The starting design is an antibody Fv directed at an ankyrin repeat domain-containing protein from Actinomycetes.

Target: MNSDLSPTHSAVELGNLVELHRLLLAGADVHEEHDGLTLLHAAVDAEIDSHTQTGKPLHVDATALLLAHGADPQRKSGGGSGVSAHHMAFVSGHWLACALFEAWTARSQSGS

Starting design: VH: EVQLQQSGAELVRPGALVKLSCKASGFTFTSFYMHWVKQRPEQGLEWIGRIKPLAGRTIYDPKFQGKASITADTSSNTAYLQLSSLTSEDTAVYYCARSDPLSPINAFDYWGQGTSVTVSS VL: DIQMTQSPASLSVSVGETVTITCRASENINNQLAWYQQKQGKSPQLLVYAASNLLDGVPSRFSGSGSGTQYSLKINSLQSEDFGNYYCQHFNLGSPSTFGGGTKLEIK

The two are predicted to dock like this:
């Protein structure tokens, strides 16, 4: 494990949802980038890799937690020059994250 | 300038183990995936697997699980491919390549020069 | 598991001719397809990404097209430096990558 990972990015990469939740409640920046990755990008990336490597069902628990704390699936990485987490989910085949982002965006626009 | 500098040619015996290196420069190593690709003489390209160096997280083609092990050292910006239990089927040129998961390109835009591995009794 | 069927396996053509190489995917790959050129003794080089986008610096005589399961690379007015091997690739960030079997383009 690279020791340069932030505590929040480390929690996402390890799937440590308890720690991720604690850090976000304590004021961690939900839009934090580490080497160009937002927390939401890192979550989508880790979720699809875990599914591919293990064959376990695809899940969105880290992704959903980040959305609940205000992460924006349309926010482009790299100060706007990169791609969004929604785009990454699409090109990686993370259909469940795509479905979540679409439903989330529709509900937010309707005055949730 | 982006560069992927691979280690030198290897001549090894069957049953041995070899570890190949791919040193990156000219870009932020931890922002990219590092891929390994095999090409046997007069044959096509076979993707072996890739690593996200920052997390150490890997994905392999099922054909190479148990044969290949991919690692990275972020302090030296180097990716490694270890091949075990070598046979004549492992005689090939091995390439490293990068991809930027955050780029619209989303392809292997830079490749190393290749490392020749010859397994000979 | 996505399989890429590339054809033809080889072509013998003259300078100035137009060449089309095809790749068929076993399922819809949503334009997640790249084309590479490999000249003898060299590493592969990216030509086209996302099915139809030409990488900067690649001559305009190259073009990629297709959608769904059917994709093509076209080379107009073939030049002597275009001979070599061509590969298509399905690249999805979350799954193993798959290359087509390759097309050897030889001078007639």
């Amino acid at each position: 494990m690279n020791s340069d990972l932030s505590p929040t990015h480390s929690a996402v990469e390890l799937g440590n949802l308890v720690e991720l939740h604690r850090l976000l409640l304590a004021g961690a920046d939900v839009h934090e980038e580490h080497d160009g990755l937002t927390l939401l990008h890192a979550a989508v990336d880790a979720e699809i890799d875990s599914h591919t490597q293990t064959g376990k069902p695809l899940h969105v628990d880290a992704t959903a937690l980040l959305l609940a704390h205000g992460a924006d699936p349309q926010r482009k990485s790299g100060g706007g020059s990169g791609v969004s987490a929604h785009h990454m989910a699409f090109v990686s085949g993370h259909w469940l994250a795509c479905a979540l982002f679409e439903a989330w965006t529709a509900r937010s626009q309707s005055g949730s | 300038e982006v560069q992927l500098q691979q280690s030198g040619a290897e001549l090894v015996r069957p049953g041995a183990l070899v570890k190949l290196s791919c040193k990156a420069s000219g870009f932020t190593f931890t922002s990219f995936y590092m891929h390994w690709v095999k090409q046997r003489p007069e044959q096509g390209l076979e993707w072996i697997g890739r690593i996200k160096p920052l997390a150490g997280r890997t994905i392999y083609d099922p054909k190479f699980q148990g044969k290949a092990s991919i690692t990275a050292d972020t302090s030296s910006n180097t990716a490694y491919l270890q091949l075990s239990s070598l046979t004549s089927e492992d005689t090939a040129v091995y390439y490293c390549a990068r991809s930027d998961p955050l780029s619209p390109i989303n392809a292997f835009d830079y490749w190393g020069q290749g490392t020749s591995v010859t397994v000979s009794s | 598991d996505i399989q890429m069927t590339q054809s033809p396996a080889s072509l013998s053509v003259s300078v100035g001719e137009t060449v089309t190489i095809t790749c068929r995917a076993s399922e819809n790959i949503n334009n997640q397809l790249a084309w590479y050129q490999q000249k003898q003794g060299k590493s592969p080089q990216l030509l086209v990404y996302a099915a139809s986008n030409l990488l900067d610096g690649v001559p305009s005589r190259f073009s990629g097209s297709g959608s769904g399961t059917q994709y093509s690379l076209k080379i107009n007015s073939l030049q002597s430096e275009d001979f070599g091997n061509y590969y298509c690739q399905h690249f999805n960030l979350g799954s193993p990558s798959t290359f087509g079997g390759g097309t050897k383009l030889e001078i007639k």

All structures and binding effects described here come from computation, not from measurement. Binder residues carry H: or L: for the heavy or light chain, and target residues have no prefix. Numbering runs sequentially along each chain and follows no antibody scheme.

The heavy chain sits against an acidic patch. H:Arg57 forms salt bridges with Glu13, Asp45 and Asp49, H:Lys52 with Glu13 and Asp45, and H:Arg50 with Asp49. H:Tyr33 hydrogen-bonds to Asp45, while H:Thr30 and H:Ser31 engage Asp35. In CDR-H3, H:Leu102 rests on Gly36, Leu37 and His41. CDR-L3 lies along Val91 and Ser92, and the backbone of L:Gly94 hydrogen-bonds to Thr52.

## Round 1: H:57 and H:58

Together, H:R57H and H:T58L reduce predicted binding relative to the starting design. Histidine keeps only a contact with Ala46, giving up the salt bridges to Glu13, Asp45 and Asp49, while H:58 just grazes Gln53 either way. A shorter, mostly neutral side chain probably serves this acidic patch poorly, though neither substitution is tested alone. Both are dropped.

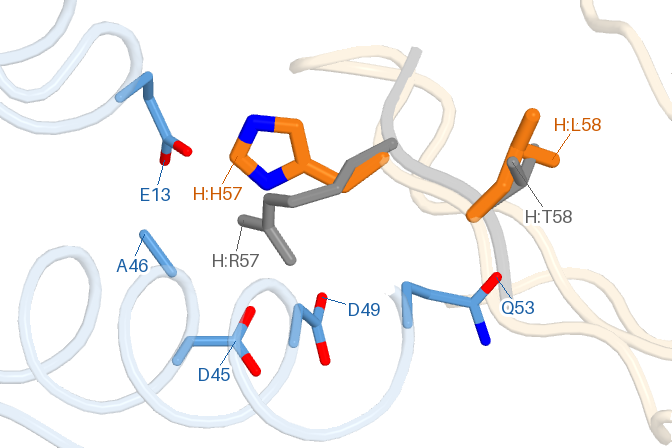
H:R57H and H:T58L near Glu13, Asp45, Asp49 and Gln53, with old side chains gray, new ones orange and target residues blue. In every panel, a dashed line is a polar contact in that particular model; only those that persist from model to model count as bonds in the text.

## Round 2: H:28 and H:102

The pair H:T28H and H:L102W is expected to hurt. Histidine settles against Asp35, and tryptophan trades Gly36 for Met88 and a backbone hydrogen bond with Val83. Elsewhere, hydrogen bonds from H:Thr74 to Asn2 and from L:Gln32 to Val91 disappear. The large ring may disturb the wider fit, and the starting design remains the running best.

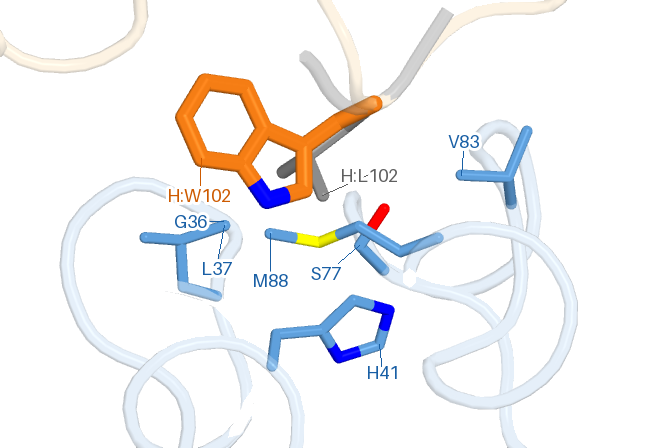
H:L102W among Gly36, Leu37, His41, Val83 and Met88.

## Round 3: H:104

With H:P104E, computed binding goes up. Proline packs against Val83, whereas glutamate hardly reaches it and gains no partner, so the contacts do not explain the result. Removing proline may let CDR-H3 settle differently. The substitution is carried forward, and in this new running best H:Leu102 also meets Ser77 and shares a backbone hydrogen bond with Val83.

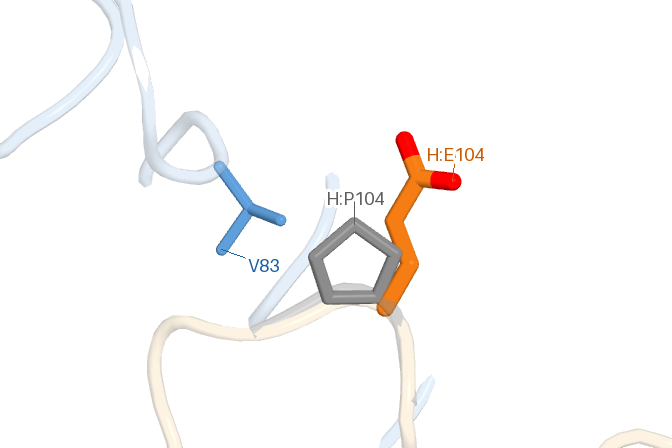
H:P104E beside Val83.

## Round 4: H:33, H:55, H:102 and L:92

Combining H:Y33F, H:A55G, H:L102F and L:N92A lowers predicted binding. Without its hydroxyl, H:33 cannot hydrogen-bond to Asp45. Glycine loses the contact with Glu13, and alanine loses the hydrogen bond to the Val91 backbone. Phenylalanine at H:102 reaches Asp45 and Met88, but that apparently fails to compensate. The cost cannot be assigned to any one substitution, and none is kept.

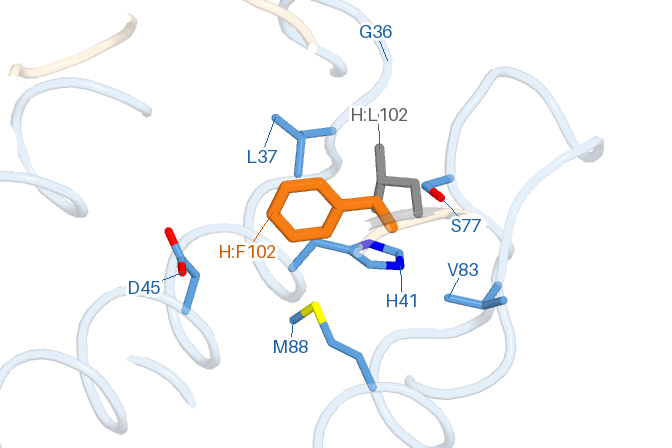
H:L102F with Leu37, His41, Asp45, Ser77, Val83 and Met88.

## Round 5: L:94

Computed binding goes down sharply with L:G94M alone. Methionine packs against Ile48, His51, Leu58, Gly93 and His94, and the backbone hydrogen bond moves from Thr52 to Ser92. Across the interface, H:Ala55 leaves Glu13 and H:Arg57 stops packing on Asp45. The added side chain seems to be accommodated at the expense of the original fit, so glycine stays.

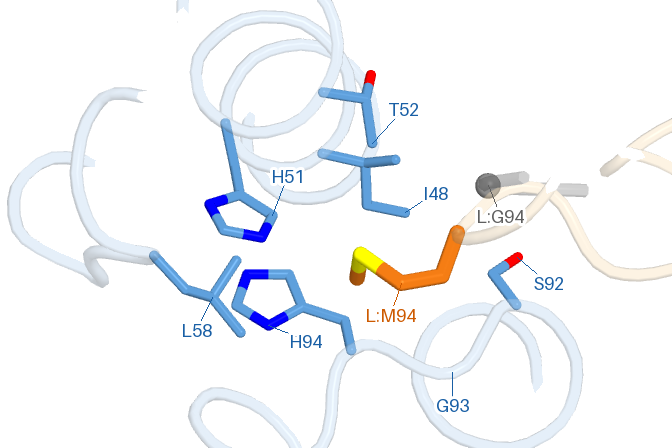
L:G94M near Ile48, His51, Thr52, Leu58 and Ser92.

## Round 6: H:28, H:101, H:102 and L:94

The set H:T28R, H:P101Q, H:L102W and L:G94L is expected to hurt greatly. Arginine gains a salt bridge to Asp35, glutamine remains peripheral, and tryptophan leaves Gly36 and His41 while reaching Gly82. Leucine at L:94 repeats the methionine pattern, with the Thr52 hydrogen bond gone and the same CDR-H2 contacts lost. That makes it the likeliest cause, although the others may contribute. The set is discarded.

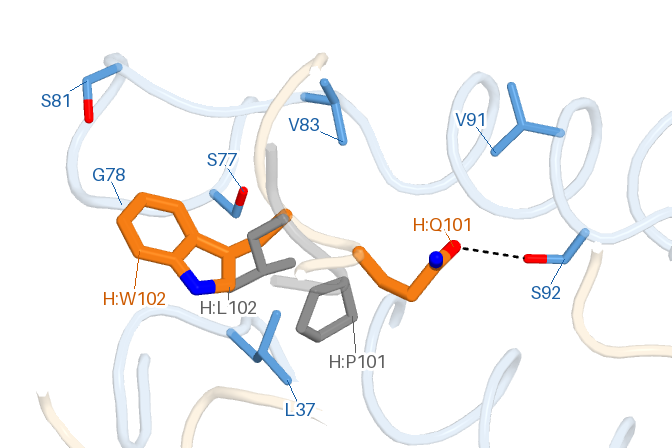
H:L102W and H:P101Q near Leu37, Ser77, Val83 and Val91.

## Round 7: H:54, H:58, H:106 and L:92

Predicted binding is essentially unchanged by H:L54V, H:T58I, H:N106S and L:N92S. Valine keeps Leu5 and swaps His34 for Asn2. The backbone of H:Ile58 takes over a hydrogen bond to Gln53 from H:Tyr60, and H:106 stays marginal. L:Ser92 loses the hydrogen bond to Val91, which suggests that bond is dispensable, unless gains elsewhere mask its loss. The running best stands.

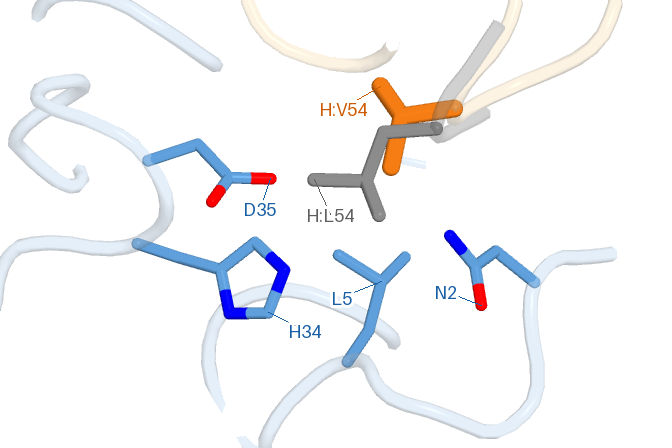
H:L54V beside Asn2, Leu5 and His34.

## Round 8: H:102

On its own, H:L102I leaves computed binding about level. Isoleucine retains Gly36, Ser77 and the backbone hydrogen bond with Val83, but no longer packs on Leu37 or His41. The site appears to accept either aliphatic shape, and leucine is retained.

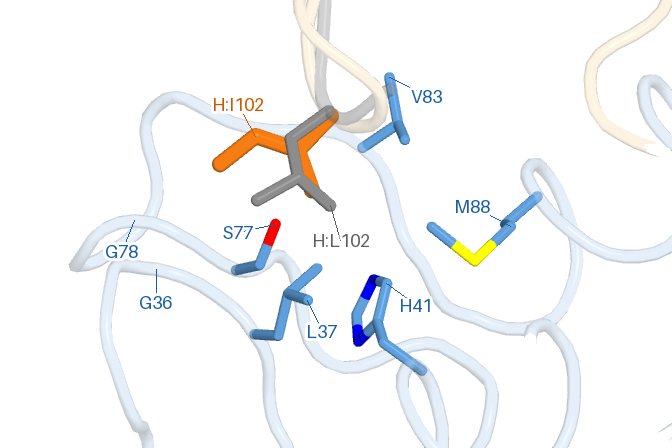
H:L102I with Gly36, Leu37, His41, Ser77 and Val83.

## Round 9: H:31 and H:54

Introducing H:S31R and H:L54R improves predicted binding. H:Arg31 preserves the hydrogen bond to the Asp35 backbone and adds packing on Asp35 and Gly36. H:Arg54 still lies against Leu5 and His34, and gains a salt bridge to Asp35 and a backbone hydrogen bond to Asn2. Arginine plausibly suits this mixed surface because it offers both an aliphatic stem and a charged tip. Although H:Lys52 loses its bridge to Glu13, the pair enters the running best.

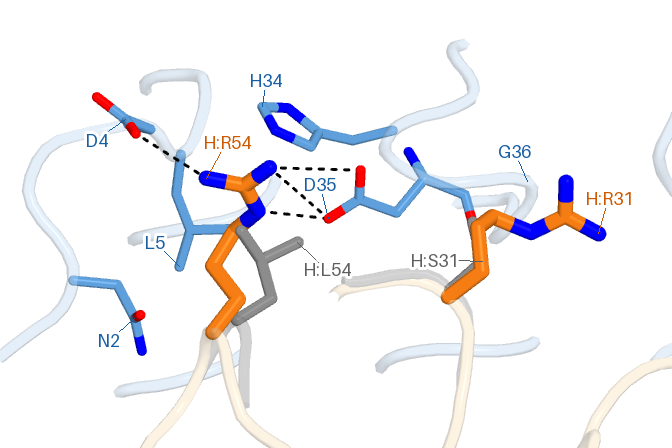
H:L54R and H:S31R around Asn2, Leu5, His34, Asp35 and Gly36.

## Round 10: L:92 and L:93

Computed binding falls with L:N92Q and L:L93W. Both positions lose their hydrogen bonds to the Val91 backbone, though glutamine still touches Ser92 and tryptophan covers Val91 and Ser92 as leucine does. The extra bulk may ease CDR-L3 away from the target's main chain. Neither is adopted.

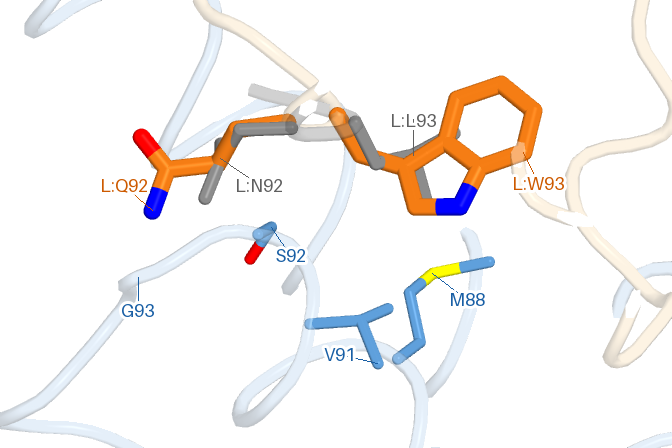
L:L93W and L:N92Q near Met88, Val91 and Ser92.

## Round 11: H:54, H:103, L:92 and L:93

Taken together, H:R54A, H:S103D, L:N92R and L:L93I make little predicted difference. Alanine keeps only Leu5, H:103 remains at the fringe of Val83, and the light-chain pair holds Ser92 but releases Val91. H:Lys52 also loses its Asp45 salt bridge while gaining packing on Leu37. The contacts do not show why these losses cost so little, which cautions against treating H:Arg54 as essential. The running best is unaltered.

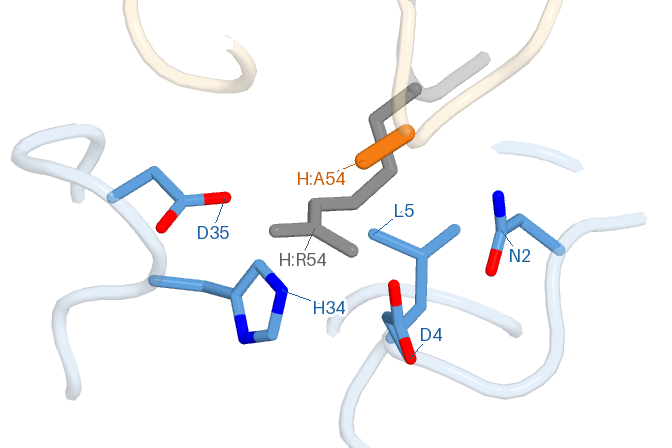
H:R54A near Asn2, Leu5, His34 and Asp35.

## Round 12: L:94

The single substitution L:G94Q is expected to hurt. Glutamine hydrogen-bonds to Asp45 and packs on Ile48 and Ser92, but the Thr52 bond vanishes, as do those from L:Asn92 and L:Leu93 to Val91. A polar side chain fails here too, pointing to limited room or a need for glycine's backbone flexibility. Glycine is kept.

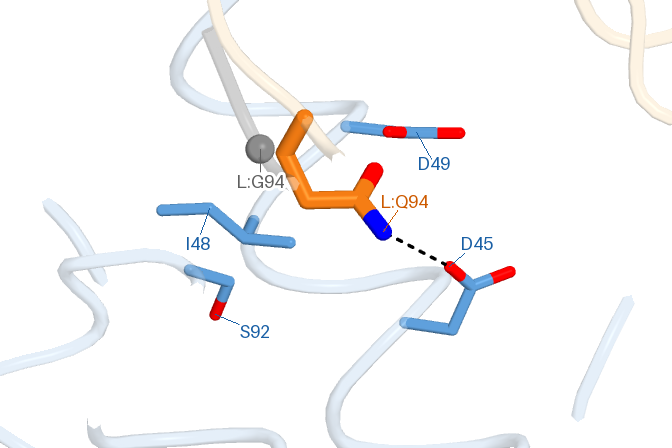
L:G94Q among Asp45, Ile48, Asp49 and Ser92.

## Round 13: H:31, H:57, H:59 and L:94

Predicted binding is reduced by H:R31Y, H:R57K, H:I59Q and L:G94T, and the pose shifts. Tyrosine loses the hydrogen bond to Asp35, and glutamine gives up isoleucine's packing on Asp49 and Thr52. Lysine, despite its charge, makes none of the salt bridges of H:Arg57, and H:Arg50 also parts from Asp49. Threonine at L:94 again exchanges Thr52 for Ser92. With the whole binder displaced, individual effects cannot be separated, and nothing is carried forward.

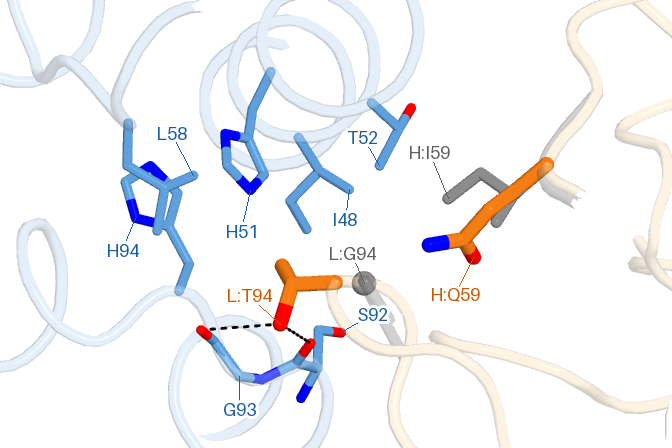
L:G94T and H:I59Q near Ile48, His51, Thr52 and Ser92, with the old binder laid onto the new pose.

## Round 14: H:31, H:33, H:52 and L:92

With H:R31S, H:Y33K, H:K52F and L:N92L, computed binding rises. H:Lys33 replaces tyrosine's hydrogen bond to Asp45 with a salt bridge, taking over the role of H:Lys52, while H:Phe52 packs on Leu37 and Asp45. H:Arg54 now also reaches His9, Glu13 and Leu37. The restored H:Ser31 keeps the Asp35 backbone hydrogen bond, and L:Leu92 merely brushes Ser92. Exchanging the places of charge and ring probably fits this surface better, though the credit belongs to the set, which becomes the running best.

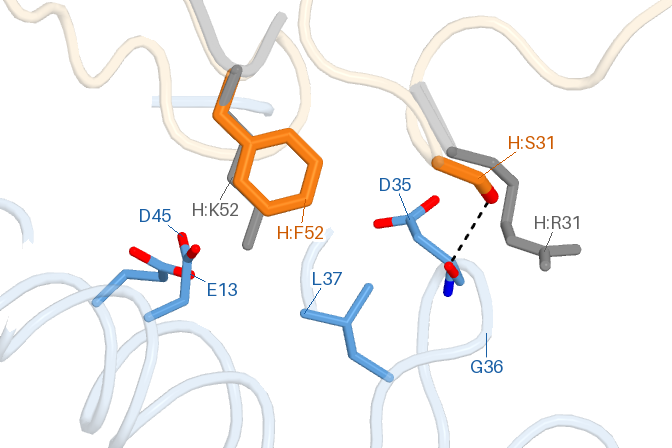
H:K52F and H:R31S with Glu13, Asp35, Gly36, Leu37 and Asp45.

## What this target wants

The best design overall comes from round 14 and carries H:Y33K, H:K52F, H:L54R, H:P104E and L:N92L. Its predicted binding is greatly improved over the start, and its interface is modelled with confidence.

Final design: VH: EVQLQQSGAELVRPGALVKLSCKASGFTFTSFKMHWVKQRPEQGLEWIGRIFPRAGRTIYDPKFQGKASITADTSSNTAYLQLSSLTSEDTAVYYCARSDPLSEINAFDYWGQGTSVTVSS VL: DIQMTQSPASLSVSVGETVTITCRASENINNQLAWYQQKQGKSPQLLVYAASNLLDGVPSRFSGSGSGTQYSLKINSLQSEDFGNYYCQHFLLGSPSTFGGGTKLEIK

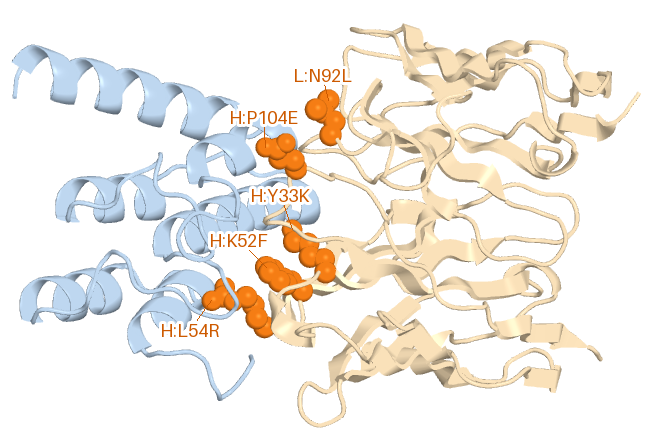
The whole final complex, with the target pale blue, the binder pale orange and side chains that differ from the start as orange spheres.

The predictions favor positive charge facing Glu13, Asp35, Asp45 and Asp49, supplied by H:Lys33, H:Arg50, H:Arg57 and, less critically, H:Arg54. Both designs that replace H:Arg57 fare worse, albeit alongside other substitutions. Around this core, the favored arrangement has small hydroxyl residues at H:30 and H:31 for Asp35, phenylalanine at H:52 over Leu37, and isoleucine at H:59 against Asp49, Thr52 and Gln53.

In CDR-H3, the predictions favor leucine or isoleucine at H:102, where aromatic rings appear only in losing combinations, and glutamate over proline at H:104. L:92 seems tolerant, but L:94 is best left as glycine, hydrogen-bonded to Thr52. Every side chain tried there accompanies lower predicted binding, however well it appears to pack.